# Shaping a nanobody against transcription factor E

A tryptophan on a β-strand is the landmark of this site on transcription factor E from Saccharolobus solfataricus, in its HTH TFE/IIEalpha-type domain. Around it lie other aromatic residues and a helix bearing basic and amide side chains. The binder is a 123-residue nanobody.

Target sequence: AEDLFINLAKSLLGDDVIDVLRILLDKGTEMTDEEIANQLNIKVNDVRKKLNLLEEQGFVSYRKTRDKDSGWFIYYWKPNIDQIN

Starting nanobody: EVQLVESGGGVVQPGRSLRLSCAASGFTLSSYYTHWVRQAPGKGLEWIGNIAIGGNTEYNPSLKSLVTISRDDSTNTLYLQMNSLRAEDTAIYYCARESGNYGYPVPSELDYWGKGTLVTVSS

Numbering runs sequentially along each chain and follows no antibody scheme. Every structure and every effect on binding here comes from computation, not experiment.

At the start, the target's tryptophan, W72, rests against the nanobody's framework residues V37 and W47 and against P107 and L110 of its CDR3 loop. That loop also reaches the target's strand residues F73 and Y75 and its helix residues V44, N45, R48 and N52. Each variant is made from the working design, the best so far, which is initially the starting nanobody. All substitutions are in the binder.

## L110F

With L110F in place, the binder is predicted to underperform the working design. L110 in CDR3 lies against the target's W72. Phenylalanine keeps the hydrophobic character but may be too bulky here, although the variant's structure is too uncertain to confirm that.

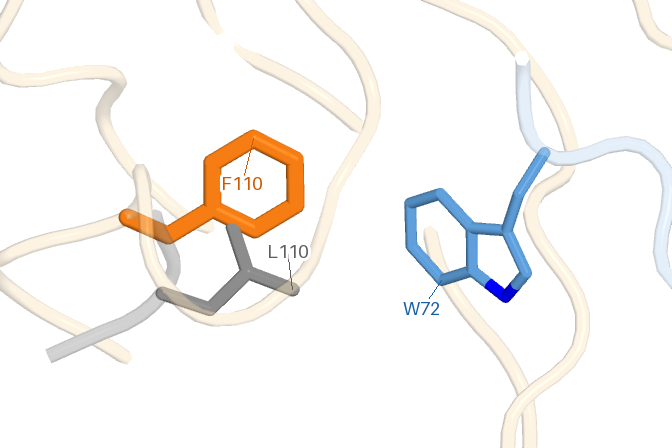
L110F beside the target's W72, with the old side chain gray, the new one orange and target residues blue. Throughout, dashed lines are the polar contacts of just the one model drawn; the text follows the consensus of the predictions, so the two can differ.

## G103T

The G103T variant shows reduced predicted binding. G103 in CDR3 has no lasting contact with the target, so contacts do not explain the loss. Glycine may allow a backbone turn that branched threonine resists.

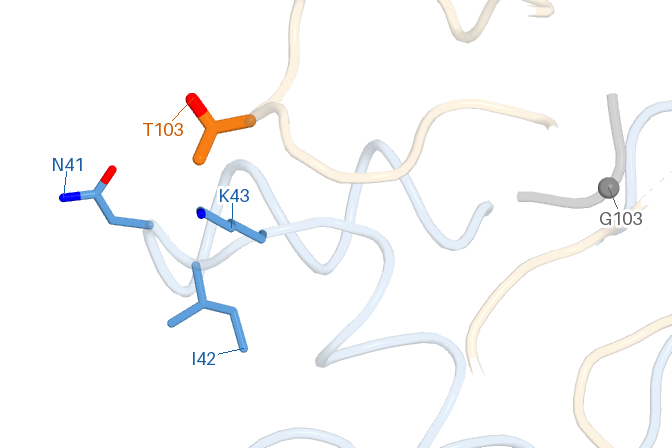
G103T near the target's N41, I42 and K43, with the old binder laid onto the new pose.

## Y102F

In the computational screen, Y102F is predicted to leave binding about the same. Y102 in CDR3 leans on the target's N52. The variant cannot be placed reliably, but the tie suggests the hydroxyl is dispensable. The working design stays as it is.

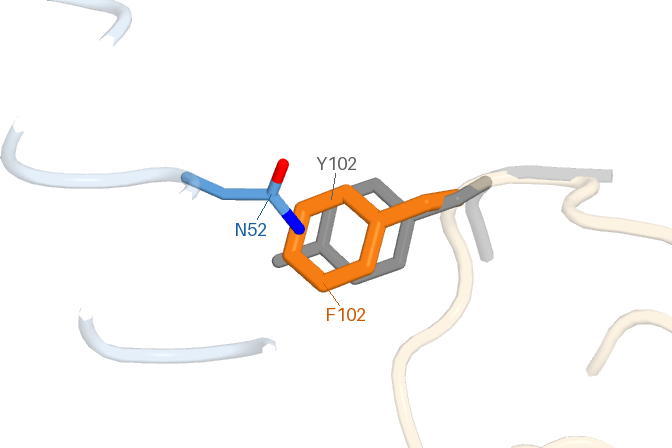
Y102F beside the target's N52.

## Y102G, Y104M and V106W

For Y102G, Y104M and V106W together, the model reports impaired binding. In CDR3, Y102 touches the target's N52, Y104 hydrogen-bonds to it, and both Y104 and V106 sit against the target's R48 and Y75. Removing two rings while enlarging the valine plausibly spoils this fit, but no single substitution can be blamed.

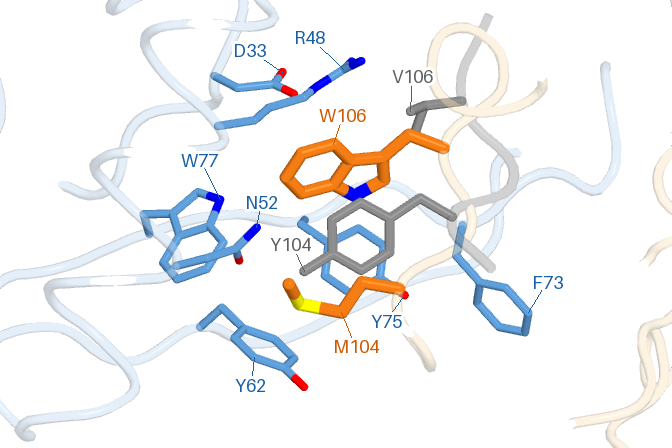
Y104M and V106W among target residues including R48, N52 and Y75.

## E58W

Under E58W, the computed affinity hardly moves. E58 in CDR2 forms a salt bridge with the target's R66, which neutral tryptophan cannot keep. Either the bridge adds little or the ring compensates, and the uncertain structure cannot tell us which. Glutamate stays.

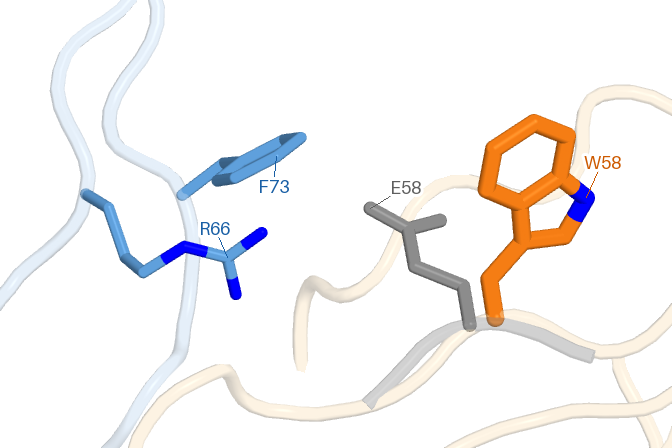
E58W near the target's R66 and F73.

## Y102L, E109D and L110S

Relative to the working design, Y102L with E109D and L110S is predicted to disfavor complex formation. The original CDR3 residues meet the target's N52, R48 and W72 respectively, E109 through a salt bridge. Small, polar serine could leave W72 less covered, but the three effects cannot be separated.

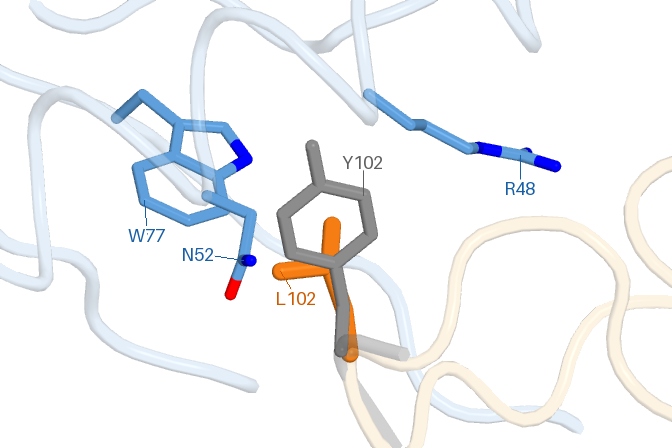
Y102L near the target's R48, N52 and W77, with the old binder laid onto the new pose.

## S108G

With S108G in place, the binder is expected to fall behind the working design. S108 in CDR3 touches the target's V44 and hydrogen-bonds to R48, with a backbone hydrogen bond to N45 as well. Glycine removes the hydroxyl and loosens the backbone, and either could account for the loss.

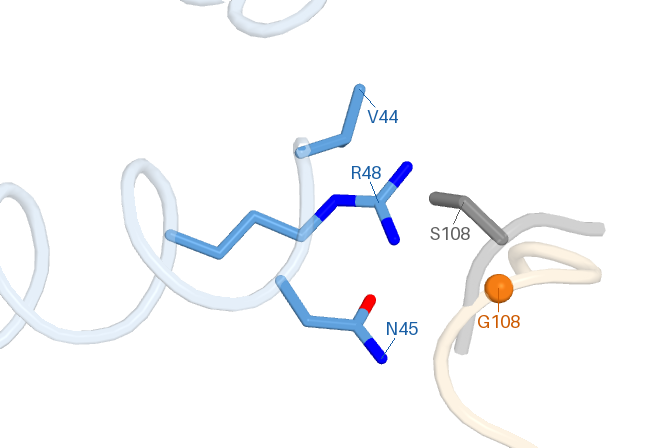
S108G beside the target's V44, N45 and R48.

## G100N, V106Y and S108G

The variant combining G100N, V106Y and S108G shows weaker modelled binding. G100 in CDR3 has no stable target partner, whereas V106 and S108 both engage the target's R48. Since S108G is unfavorable alone, this result says little about asparagine at position 100.

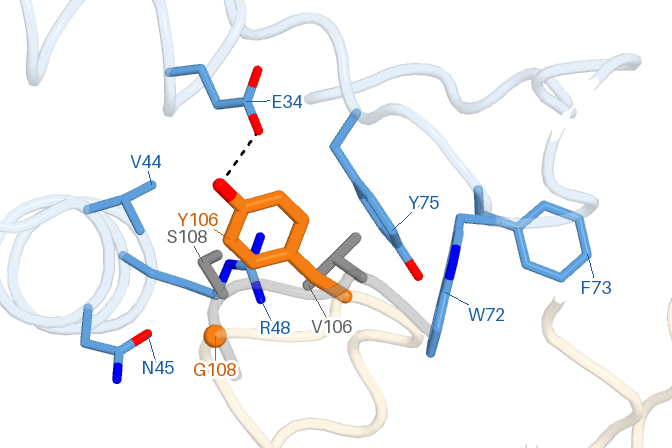
V106Y and S108G among target residues including N45, R48 and Y75.

## V106Y

In the screen, V106Y alone is predicted to weaken binding, though with some doubt. The compact valine nestles against the target's R48 and Y75. A tyrosine ring may need more room than they leave, but there is no dependable structure to check.

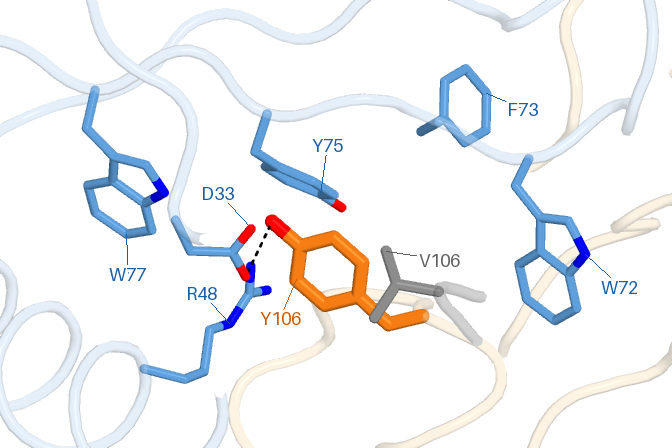
V106Y among target residues including R48, W72 and Y75.

## P105Y

For P105Y, the model reports essentially unaltered binding. P105 in CDR3 lies against the target's F73, and their backbones share a hydrogen bond. Such a bond can survive a change of side chain, which might explain the tolerance, although the tyrosine's placement is unresolved. Proline stays.

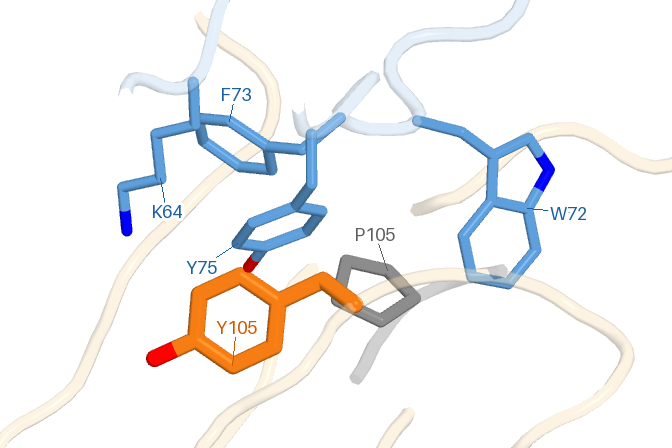
P105Y near the target's K64, W72, F73 and Y75.

## P105F

Under P105F, the predicted affinity moves downward. Whether proline's contacts with the target's F73 survive is unclear. Phenylalanine differs from the tolerated tyrosine only by a hydroxyl, and the contacts do not explain why it fares worse.

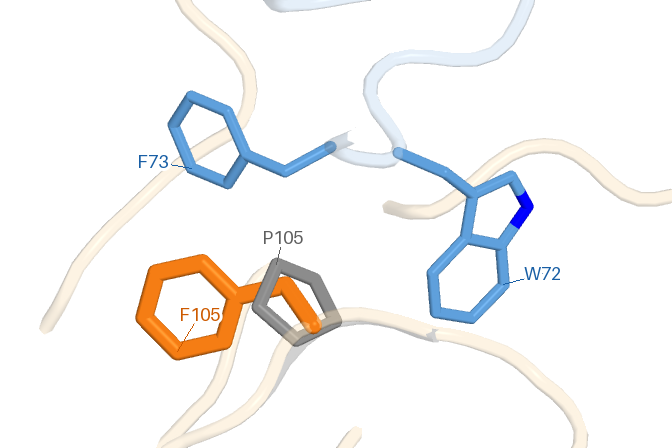
P105F beside the target's W72 and F73.

## G100Y, Y102F and P105I

Relative to the working design, G100Y with Y102F and P105I is predicted to favor complex formation by a wide margin. All three are carried forward.

Where glycine had no steady partner, Y100 now lies against the target's N45 and K49. F102 keeps the contact with N52 and also reaches K49, whose long aliphatic stem suits an aromatic neighbor. I105 preserves the packing and backbone hydrogen bond with the target's F73, and adds contact with W72 and a backbone hydrogen bond to Y75. Unlike proline, isoleucine offers a backbone NH and a projecting, branched hydrophobic group.

Meanwhile, the binder's E109 slips away from the target's R48. Because Y102F alone is neutral, the gain probably involves G100Y, P105I or cooperation among the three.

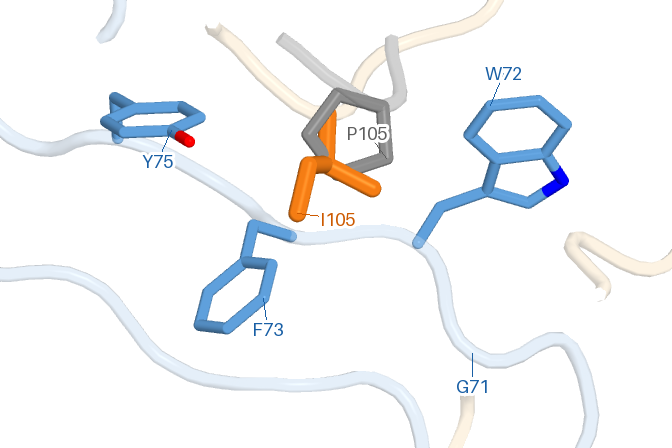
P105I beside the target's G71, W72, F73 and Y75.

## E109D

With E109D in place, the binder is predicted to outbind the working design. E109 by now only grazes the target's N45 and R48, whereas D109 settles against R48 and forms a salt bridge. Aspartate carries the same charge on a shorter arm, which seems to position it better in this loop.

Elsewhere, the binder's Y104 gains contact with the target's Y62, and Y100 loses touch with N45. E109D is carried forward. Its earlier appearance in a losing triple shows why a group's result cannot be assigned to each member.

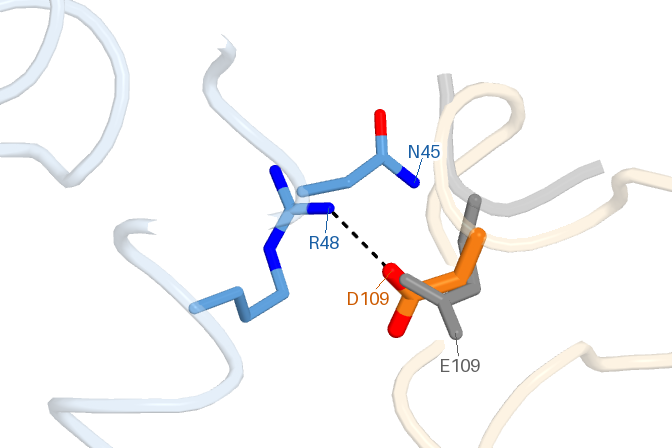
E109D beside the target's N45 and R48.

## I105F

The I105F variant shows greatly reduced predicted binding. Phenylalanine keeps the contacts with the target's F73 but loses the packing against W72 and the backbone hydrogen bond to Y75.

The effects spread along CDR3. Y100 parts from the target's K49 and Y104 from Y62, while Y104 gains a backbone hydrogen bond to Y75 and S108 touches V44. The flat ring apparently cannot occupy the space that isoleucine fills, so I105 stays.

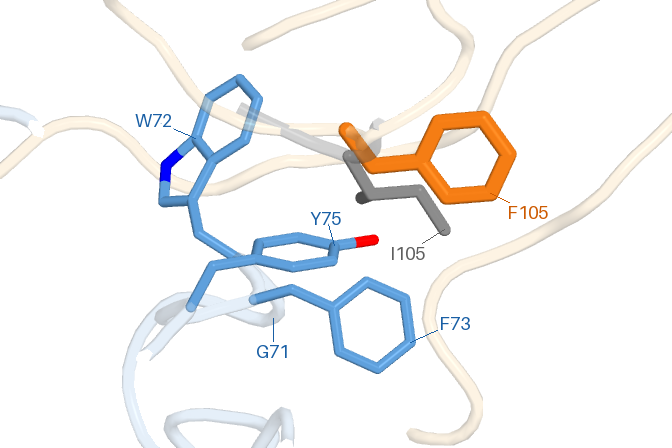
I105F beside the target's G71, W72, F73 and Y75.

## E98D

In the computational screen, E98D is predicted to strengthen binding. Neither acid at this CDR3 position holds a contact with the target, so the effect looks indirect. The binder's Y100 regains the target's N45 and D109 adds a hydrogen bond to it, while Y104 gives up the target's Y62. The shorter side chain may help the loop settle toward the helix. E98D joins the working design.

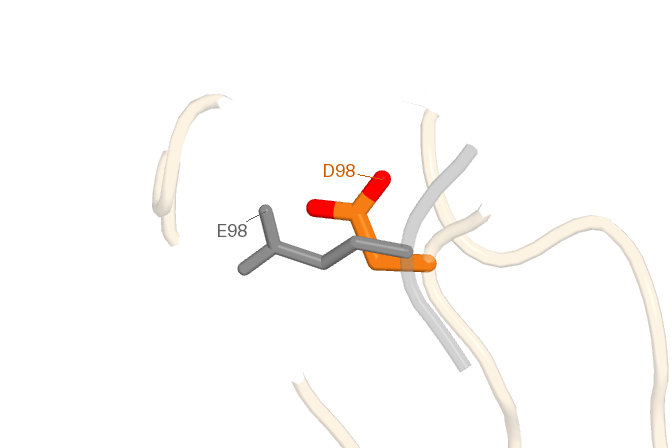
E98D, with no target residue close enough to be drawn.

## S108G in the updated loop

For S108G in this background, the model reports impaired binding. The backbone hydrogen bond to the target's N45 survives, but the bond to R48 disappears, and the binder's Y100 loses the target's K49. A loss in two backgrounds supports the inference that the serine hydroxyl helps hold the loop against the helix.

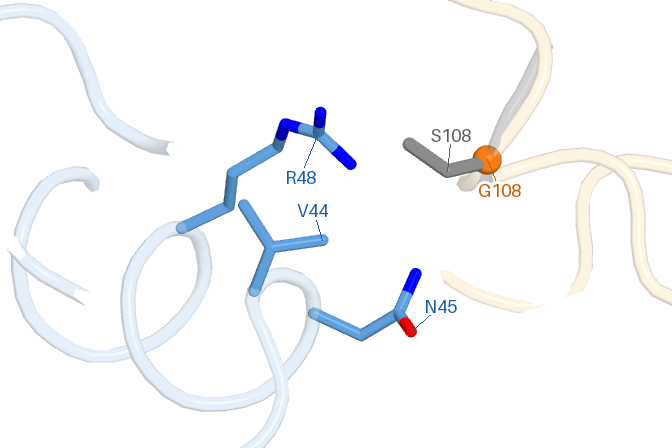
S108G near the target's V44, N45 and R48.

## I105M

Under I105M, the computed affinity falls steeply. Like phenylalanine, methionine retains the target's F73 but lets go of W72 and Y75, and the binder's Y104 takes up a backbone hydrogen bond to Y75 instead. Methionine is hydrophobic and close to isoleucine in size, so shape, perhaps the branch next to the backbone, seems to be what matters.

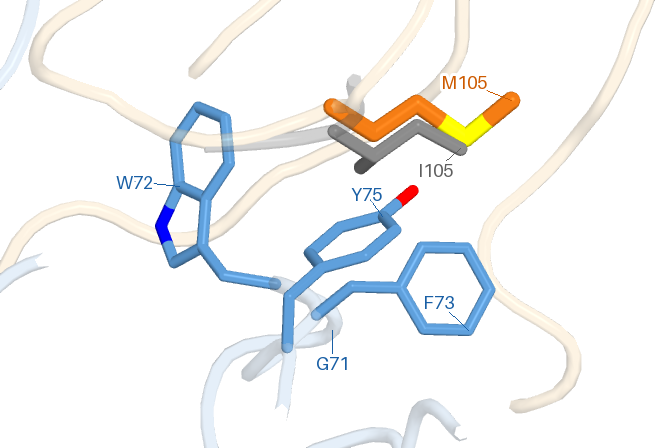
I105M beside the target's G71, W72, F73 and Y75.

## Y100F, I105P and L110D

Relative to the working design, Y100F with I105P and L110D is predicted to disfavor complex formation strongly. Y100 normally meets the target's N45 and K49, while I105 and L110 both touch W72. No trustworthy structure emerges. Restoring proline and putting a charge beside the tryptophan are both plausible costs, though neither is isolated here.

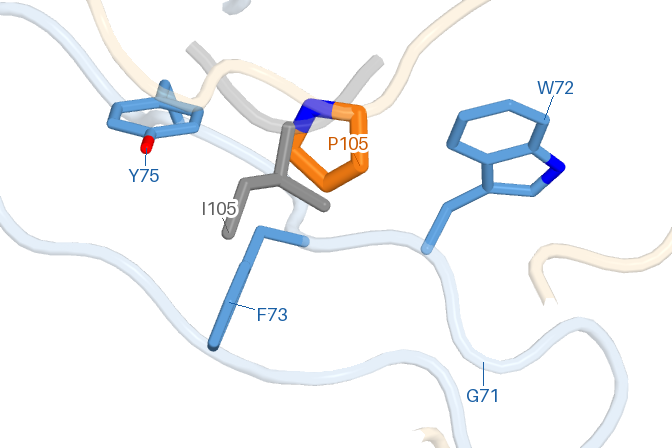
I105P near the target's G71, W72, F73 and Y75.

## Y100S, I105L and S108K

With Y100S, I105L and S108K in place, the binder is predicted to fall far short of the working design. Serine removes the ring lying on the target's helix, leucine moves the branch point beside W72, and lysine puts a positive charge where serine bonded to the target's R48. Any of these could hurt, and the complex is too poorly defined to choose among them.

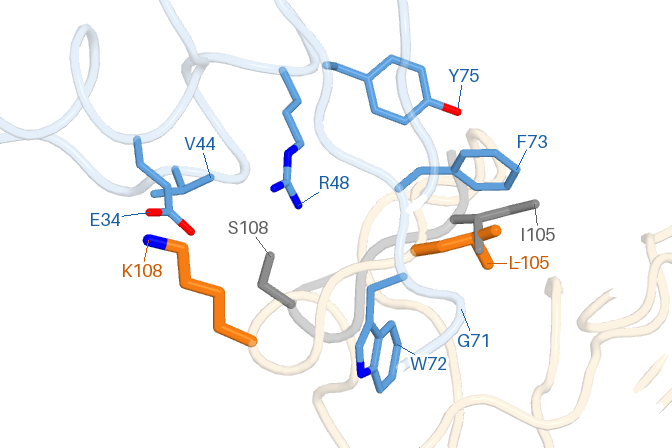
I105L and S108K among target residues including R48, W72, F73 and Y75.

## The final design

The best design overall carries E98D, G100Y, Y102F, P105I and E109D, all in CDR3. It is predicted to bind far better than the start, and its interface is modelled with confidence.

Final sequence: EVQLVESGGGVVQPGRSLRLSCAASGFTLSSYYTHWVRQAPGKGLEWIGNIAIGGNTEYNPSLKSLVTISRDDSTNTLYLQMNSLRAEDTAIYYCARDSYNFGYIVPSDLDYWGKGTLVTVSS

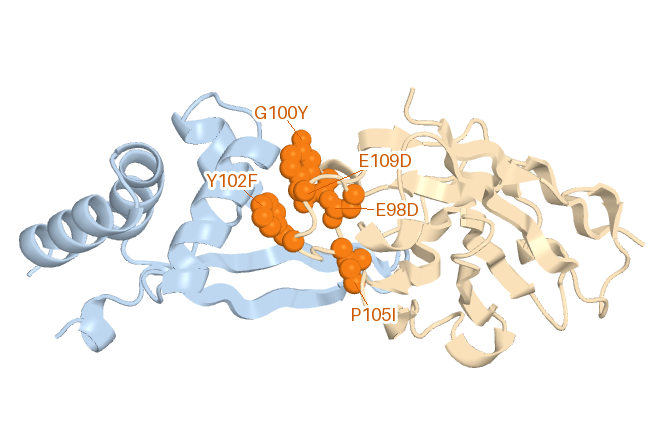
The whole final complex, with the target pale blue, the binder pale orange and the side chains that differ from the start as orange spheres.

## What this target wants from a binder

The predictions favor a close hydrophobic fit around the target's W72, supplied by the binder's V37, W47, I105, P107 and L110, with backbone pairing from W47 to the target's S70 and from I105 to its F73. Position 105 is especially selective, strongly preferring isoleucine to phenylalanine or methionine.

Along the target's helix, they favor aromatic rings at binder positions 100, 102 and 104, covering N45, R48, K49 and N52. The target's R48 is best served by a compact valine at 106, a serine hydroxyl at 108 and, in the final loop, aspartate at 109. Aspartate at 98 appears to help indirectly, while the salt bridge from the binder's E58 seems replaceable.

The predictions argue against threonine for the binder's G103, glycine at 108, phenylalanine at 110 and probably a large ring at 106. Polar residues at 110 and lysine at 108 are also suspect, although they appear only in combinations.